User: The target is a BFN domain-containing protein from Micrococcaceae, possibly just one domain of it. Where does this 85-residue minibinder sit on it?

Target: MLELEFAGIRIQLPSNQPLLLLKRHEQNLYLPLWIGAPEASAIAMSEQGLTPPRPMTHDLLINLLEALEVSLQRVEIVSVQNAIFTAELVLSNGKRVDSRSSDAIALAVRAQCPILCTEEVMESAGVAIEIESEDEELPEAQMREFREFLDNIDPEDFSA

Starting binder: HPFRETVEATVVLGRRDGRPTLEFFVRDVRGREHLFASPLDKEPNDMTEDEYLSAILEGAAAVHRQWPEKIVDVDLDLKGRARLQ

Here is the predicted structure of the unmutated complex.
């Protein structure tokens, strides 16, 4: 089992199809997953600390586990076939529950539990991103420069 | 090269003129930077998942209308910390 970090969500247009990124610790190796829009929204709101007025399905599932005195210990992405990933929820009572990978990750983000995949999944679907320079911080530096630029521009330069 | 001819954007939840606003920080294919602001109709904590997603997609569609022949790749800055510091 390989441990993965949640690295973000992207939405690509015109398809409007969300792409979830998981990353190998301290490596330029990523596992991309095409997920549904509801799962992407659920993950995005949770990561931003937003609490909607009614519990969402994934929040309800966590609350249900808590009411049953069971915790989600980890999620494991166990197979991939034709870009379809299968995951398992590993519970504190020793049970394993089959799950869509998008649901498993939405739950793991909420429960703040580990996300893992098999070596076979990473070999099959992993993407290595090679950094051309020693500046691994280049994206952050560009974002920092961009923030500084925005702090200095006139709001009238934007149309709404 | 899988991302050739892609317009890259990052969306951050911020505030403009007292209104909560989705801000899309966009880099076009020539490397020029743009900002698209999409004000929200209510506070994000009062939004459902469907409302929040719809707001993101609506703002992203505005970005895509500027480059309709390109793929627009919107990175959801899920930590939001780059804007909220």
């Amino acid at each position: 089992m390989l441990e993965l970090e949640f690295a973000g969500i992207r939405i690509q247009l015109p398809s409007n199809q969300p792409l979830l990124l998981l990353k190998r610790h301290e490596q330029n190796l990523y596992l991309p997953l095409w997920i549904g829009a509801p799962e992407a929204s659920a993950i995005a709101m949770s990561e931003q600390g937003l609490t909607p007025p009614r519990p969402m399905t994934h929040d309800l599932l966590i609350n249900l586990l808590e009411a049953l005195e069971v915790s989600l210990q980890r999620v494991e992405i166990v197979s991939v076939q034709n870009a379809i990933f299968t995951a398992e929820l590993v519970l504190s009572n020793g049970k394993r529950v089959d799950s869509r990978s998008s649901d498993a990750i939405a739950l793991a983000v909420r429960a703040q539990c580990p996300i893992l995949c098999t070596e076979e999944v990473m070999e099959s679907a992993g993407v290595a991103i090679e950094i051309e320079s020693e500046d691994e911080e280049l994206p952050e530096a560009q974002m920092r420069e961009f923030r500084e630029f925005l702090d200095n521009i006139d709001p009238e330069d934007f149309s709404a | 090269h899988p991302f050739r001819e892609t317009v890259e954007a990052t969306v951050v939840l911020g505030r403009r003129d007292g209104r909560p606003t989705l801000e899309f920080f966009v880099r076009d294919v020539r490397g020029r930077e743009h900002l698209f602001a999409s004000p929200l109709d209510k506070e994000p904590n009062d939004m459902t998942e469907d409302e929040y997603l719809s707001a993101i997609l609506e703002g992203a569609a505005a970005v895509h209308r500027q480059w309709p022949e390109k793929i627009v790749d919107v990175d959801l800055d899920l930590k939001g910390r780059a804007r909220l510091q």

Model: The binder's fourth strand pairs with the target strand running from I9 to L13, while its first helix lies against the target helix carrying A37, S41 and M45. All structures and binding effects here come from computation, not experiment. Each step is compared with the parent sequence, meaning the best design so far.

User: Is it correct to say that the F25L variant outperforms the starting binder?

Model: No, F25->L is predicted to perform on par, so the parent sequence stays. Neither side chain at this second-strand position holds a steady target contact. The binder shifts, and its L78 leaves target F6, I9 and A44 at no evident net cost.

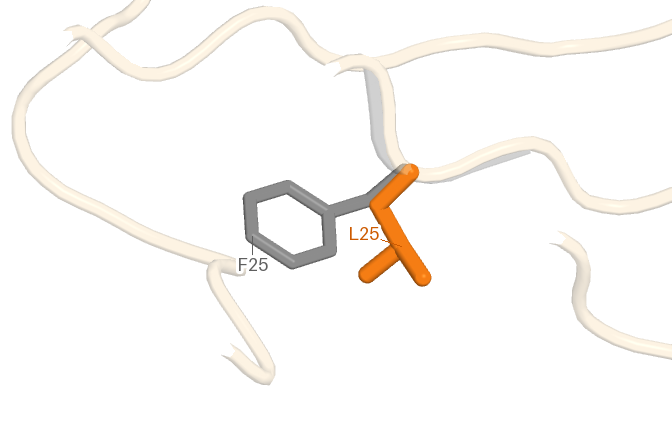
F25->L, with the old binder overlaid on the new pose, the old side chain gray and the new orange; target residues, blue in close-ups, are too distant to appear. The close-ups each come from a single predicted structure, whose polar contacts are dashed; the description keeps to bonds found in a majority of the models.

User: Would swapping the parent sequence for the T48->M variant improve our hit?

Model: Yes, a predicted improvement, and M48 is carried forward. Both residues in this binder loop only graze target M45. Elsewhere, binder F3 gains contact with target M143 and R144, while binder E49 loses target A42 and M45. The local contacts leave the gain unexplained.

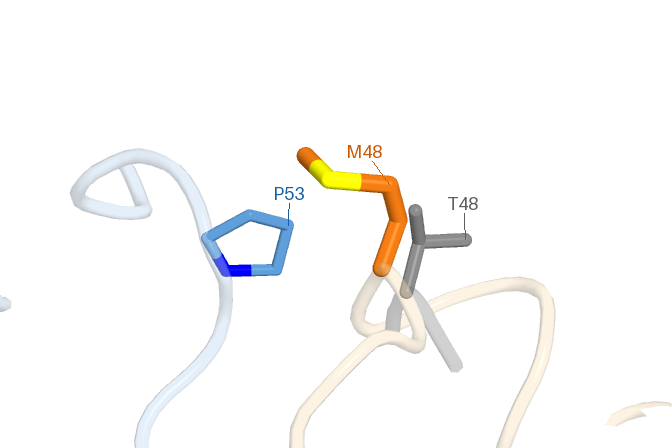
T48->M beside target P53.

User: Any binding benefit from E33->R?

Model: None. It's a large predicted liability. Binder E33, in the third strand, has no lasting target contact, yet the variant cannot be placed on the target with confidence. The change reverses a charge, but no contact explains the damage.

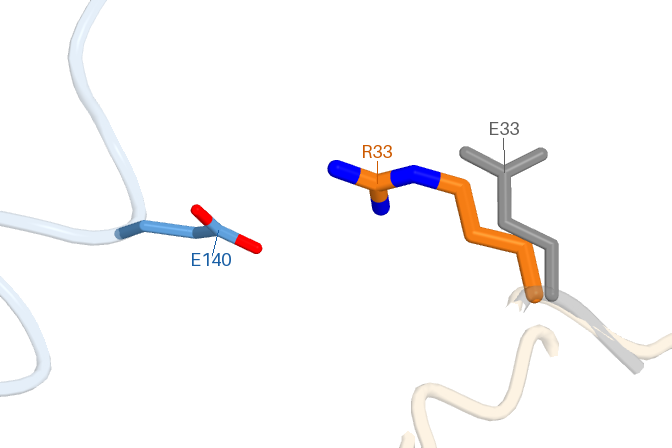
E33->R near target E140, with the variant overlaid on the earlier pose.

User: True or false: R27->V would boost the binder's affinity.

Model: False; predicted affinity goes down. Neither arginine nor valine at this second-strand position steadily touches the target. Binder F3 loses its contact with target M143, so the effect may be indirect.

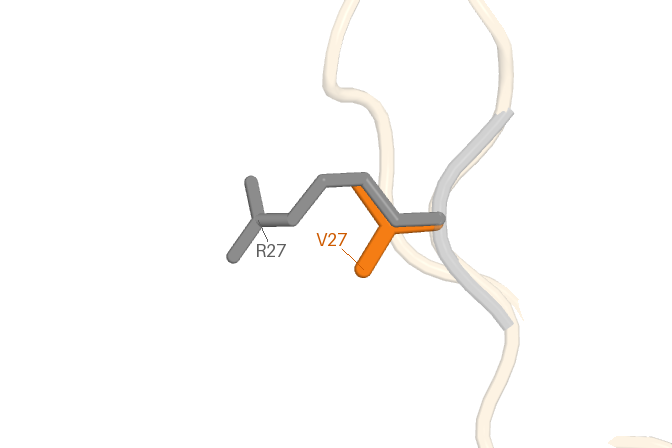
R27->V, with the old binder overlaid on the new pose and no target residue in range.

User: Does the F3->P variant outperform the parent sequence?

Model: No, predicted performance is on par, and F3 stays. In its loop, binder F3 rests against target M143, R144 and R147, contacts that proline gives up. Meanwhile, binder E49 regains target A42 and M45 and forms a salt bridge with target R110. Either these compensate, or the phenylalanine's contacts matter little.

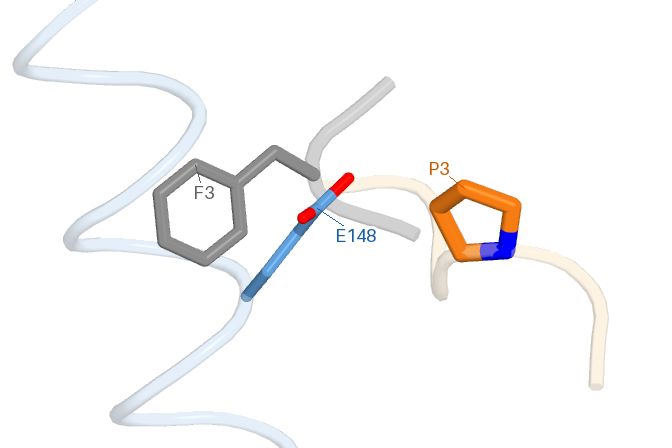
F3->P near target E148, with the old binder overlaid on the new pose.

User: Would switching to L53->T improve our hit?

Model: No, a predicted setback. Binder L53, in the first helix, packs against target A37 and S41. Threonine keeps S41 and hydrogen-bonds to it, but loses A37. Binder F3 also lets go of target M143 and R144, and binder L57 of target N16. A hydrogen bond seems a poor trade for nonpolar reach here.

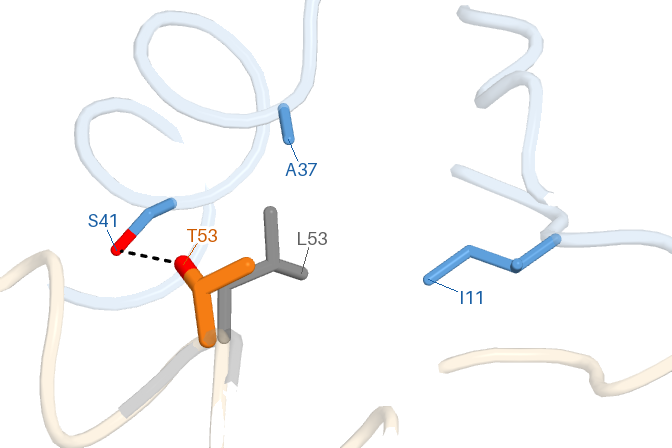
L53->T with target I11, A37 and S41.

User: Is there any benefit from E8->D?

Model: None. Predicted binding is far worse, with no reliable placement on the target. Aspartate keeps the charge and is just one carbon shorter, and binder E8, in the first strand, has no steady target contact. The contacts do not account for this result.

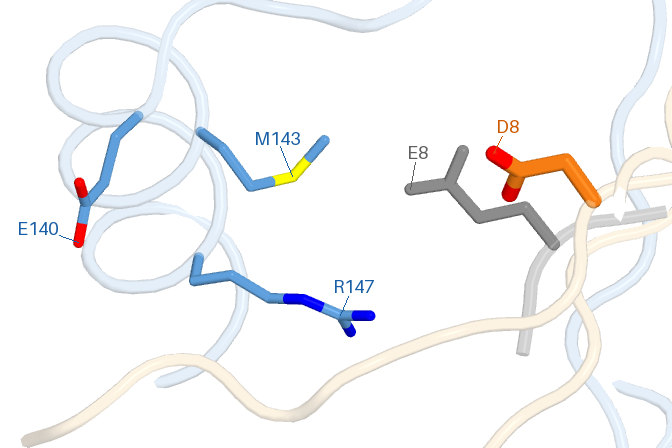
E8->D with target E140, M143 and R147.

User: True or false: L76->E would raise affinity.

Model: False; predicted affinity falls sharply. Binder L76, in the fourth strand, makes a backbone hydrogen bond with target I9 and packs against target I9 and I11. With glutamate, no dependable bound arrangement emerges. Burying a charge against two isoleucines is probably costly enough to upset the strand pairing.

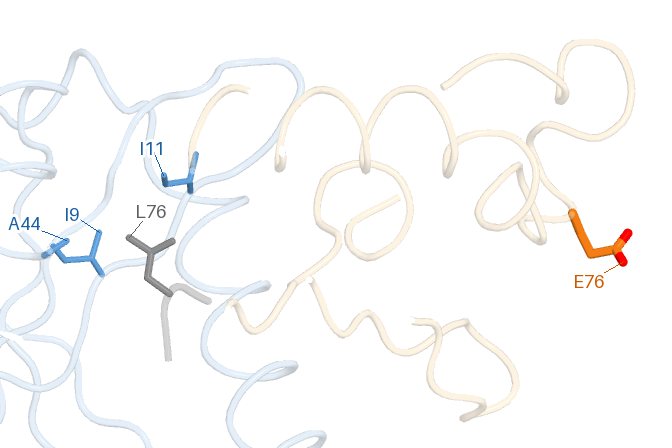
L76->E with target I9, I11 and A44, the variant overlaid on the earlier pose.

User: Is it correct that D50->Q beats the parent sequence?

Model: No, it is predicted to underperform. Aspartate and glutamine at this first-helix position both merely brush target S41. Losing the negative charge might matter, but the contacts show no cause.

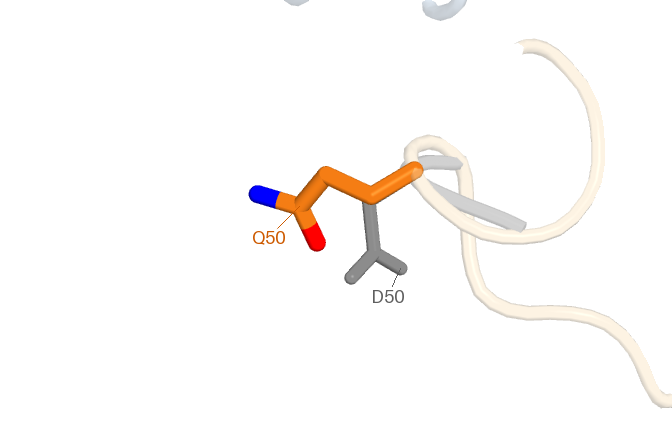
D50->Q, with no target residue near enough to draw.

User: Would the L53->M variant be an improvement?

Model: Yes, predicted binding improves, and M53 joins the parent sequence. Methionine keeps leucine's contacts with target A37 and S41, adds target I11, P18 and A40, and makes a backbone hydrogen bond to S41. Binder F3 loses target M143 and R144. The longer, flexible side chain likely fills the nonpolar space between the target's strand and helix better.

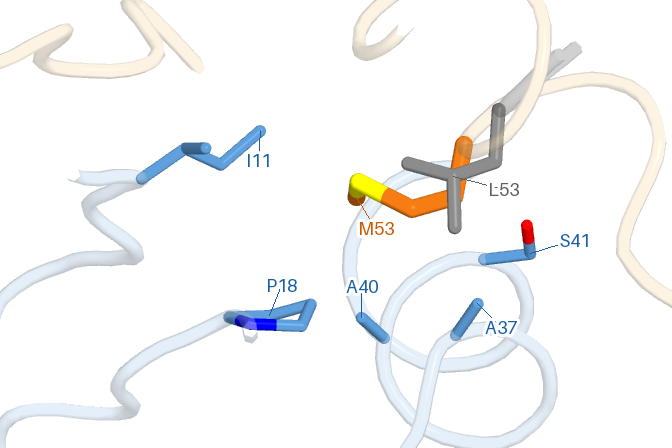
L53->M among target I11, P18, A37, A40 and S41.

User: Any binding benefit from D50->L together with Y52->T?

Model: None. The pair is a predicted liability. In the first helix, binder D50 now touches target A37 and P38 and makes a backbone hydrogen bond to target S41; leucine keeps only P38. Binder Y52 lies against target A44, M45, Q48 and L50 and hydrogen-bonds to Q48; threonine keeps only M45. The binder shifts, its K79 picking up target Q48 while its L78 loses target F6, A44 and E47. This step alone cannot divide the blame.

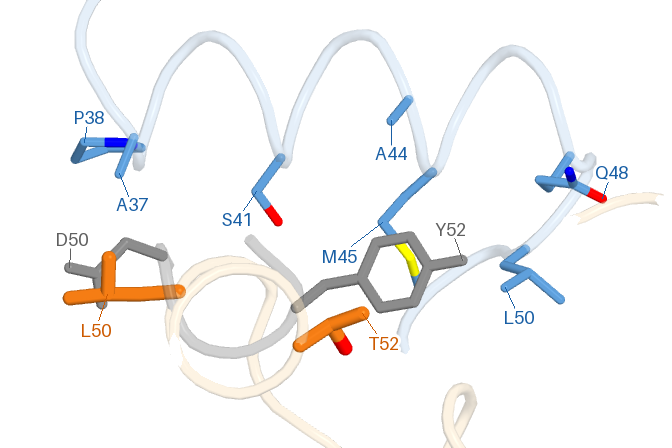
D50->L and Y52->T with target A37, P38, S41, A44, M45, Q48 and L50.

User: True or false: Y52->T alone would boost affinity.

Model: False; predicted affinity drops steeply, and the binder has no trustworthy pose. Threonine is presumably too small to replace the ring's packing across target A44, M45, Q48 and L50, or to reach Q48 for the hydrogen bond. This suggests that losing the tyrosine hurts the previous pair, and that D50->L softens the loss there.

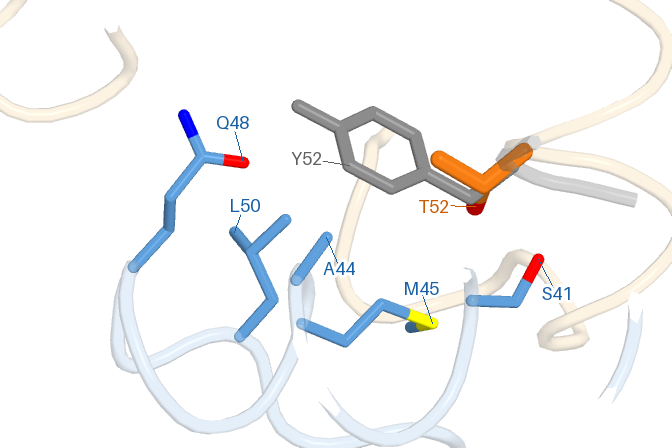
Y52->T with target S41, A44, M45, Q48 and L50, the variant overlaid on the earlier pose.

User: Does M53->S combined with L76->M outperform the parent sequence?

Model: No, it is predicted to underperform. Serine retains target A37 and the backbone hydrogen bond to target S41, but gives up packing with target I11, P18, A40 and S41. Binder M76 preserves leucine's contacts with target I9 and I11, backbone bond included. The pose moves, and binder Y52 stops packing against target Q48. The lost contacts point toward serine, though neither change is tried alone.

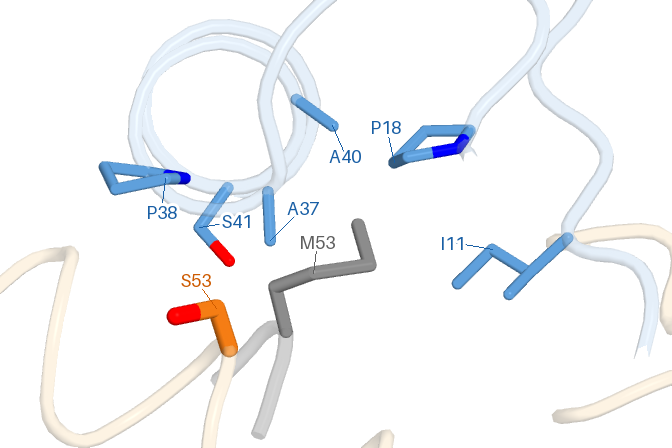
M53->S among target I11, P18, A37, P38, A40 and S41.

User: Would swapping in L78->P improve our hit?

Model: No, a major predicted setback. Binder L78, in the loop after the fourth strand, nestles against target F6, A44, E47 and Q48. Proline only skims Q48, the binder moves, and its M48 loses target P53. Both proline's shorter reach and its constrained backbone could contribute.

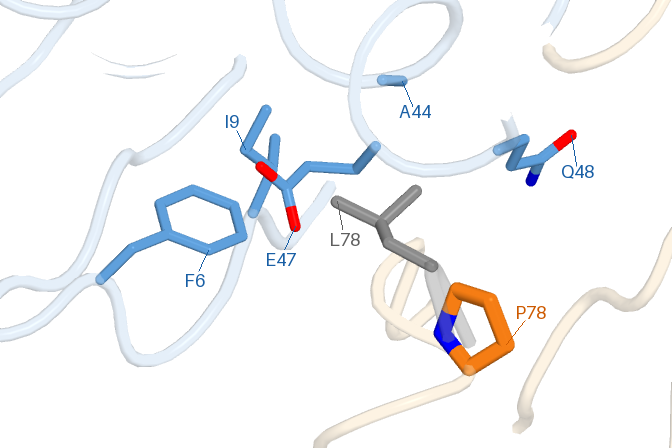
L78->P with target F6, I9, A44, E47 and Q48.

User: Any benefit from K70->M?

Model: No benefit and no harm are predicted, so K70 stays. Lysine and methionine in this binder loop both make only glancing contact with target L13, apparently too little for a nonpolar replacement to pay off.

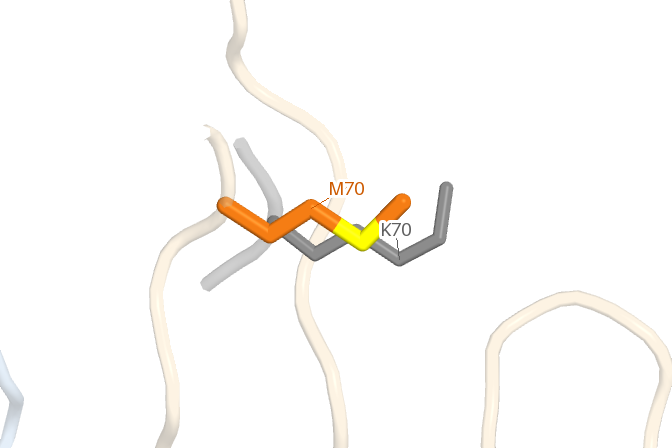
K70->M, with no target residue close enough to show.

User: True or false: L78->S would boost affinity.

Model: False; predicted affinity goes far down. Serine keeps none of leucine's contacts with target F6, A44, E47 and Q48, and the binder repositions. Since serine lacks proline's backbone constraint yet also fares badly, lost hydrophobic bulk is the likelier shared cause.

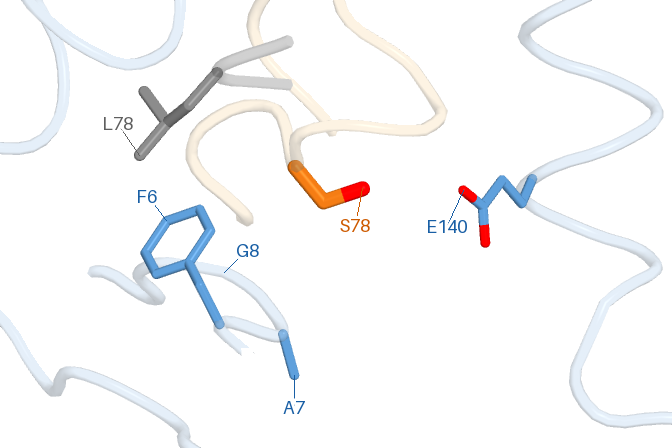
L78->S with target F6, A7, G8 and E140, the old binder overlaid on the new pose.

User: Is it correct that E33->R plus A37->I outperforms the parent sequence?

Model: Yes, the pair is predicted to outperform it, and both changes are carried forward. Neither original residue, both in the binder's third strand, steadily contacts the target. In a shifted pose, binder R33 grazes target F149 and binder I37 grazes target S159, while binder Y52 packs less against target Q48. Such light contacts hardly explain the gain. E33->R alone does far worse in an earlier parent sequence, so context seems to matter, but A37->I is never tried alone and cannot take sole credit.

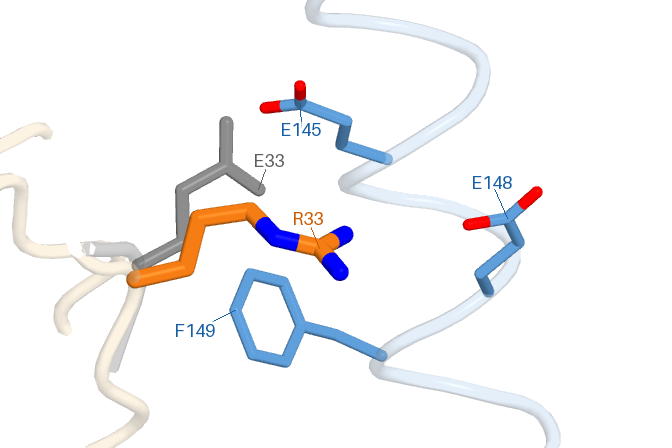
E33->R with target E145, E148 and F149, the old binder overlaid on the new pose.

User: Would the reversion M48->T improve our hit?

Model: No, a predicted setback, so M48 stays. In this parent sequence, the binder's loop methionine lies against target P52, P53 and R54, whereas threonine just brushes target M45. The pose shifts, and binder E49 gains target A42 and M45 without making up the difference. Methionine is thus favored in both directions, plausibly because it can reach the target's proline-rich loop.

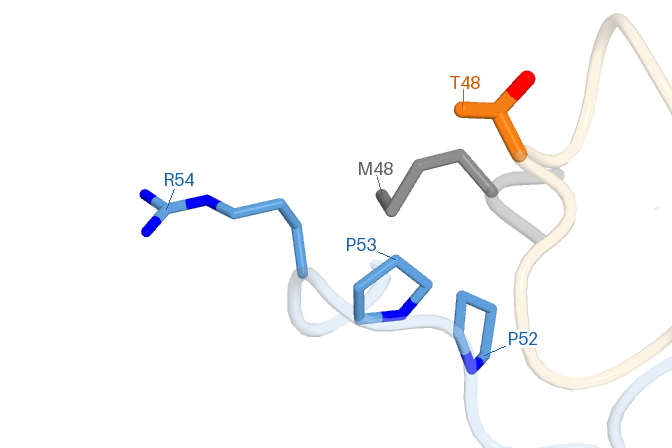
M48->T with target P52, P53 and R54.

User: Which design comes out best overall?

Model: The one carrying E33->R, A37->I, T48->M and L53->M. It is predicted to bind far better than the start, and its interface is modelled with confidence.

Final binder: HPFRETVEATVVLGRRDGRPTLEFFVRDVRGRRHLFISPLDKEPNDMMEDEYMSAILEGAAAVHRQWPEKIVDVDLDLKGRARLQ

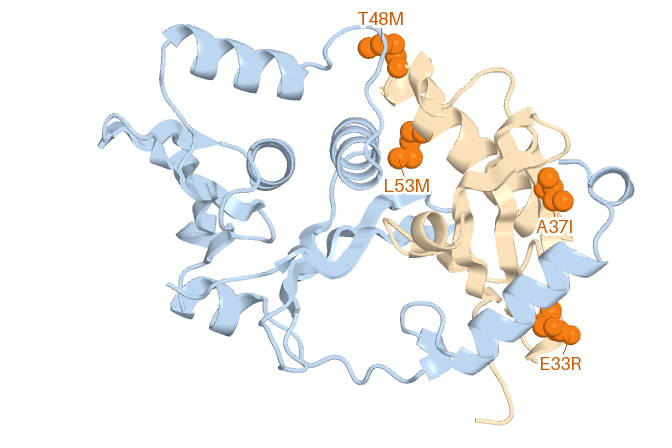
The whole final complex, with the target pale blue, the binder pale orange and the side chains that differ from the start as orange spheres.

User: What does this target want from a binder?

Model: The predictions favor a paired strand flanked by hydrophobic packing. Binder V72, V74 and L76 make backbone hydrogen bonds with target L13, I11 and I9, and position 76 suits a nonpolar side chain. Binder D73 and D75 form salt bridges with target R10, though no step tests them.

On the binder's first helix, the predictions favor a long nonpolar residue at 53, methionine over leucine, reaching target I11, A37 and A40. They also favor tyrosine at 52, covering target M45 and L50 and hydrogen-bonding to target Q48. In the binder's loops, leucine at 78 suits the patch around target F6 and A44, and methionine at 48 suits target P52 to R54. Binder R33 and I37 are supported only as a pair.

The changes to avoid in the binder, by these predictions, are small polar residues at 48, 52, 53 or 78, proline at 78 and a negative charge at 76. Binder E8, R27 and D50 are also best kept, since even positions with little direct contact can cost predicted affinity when changed.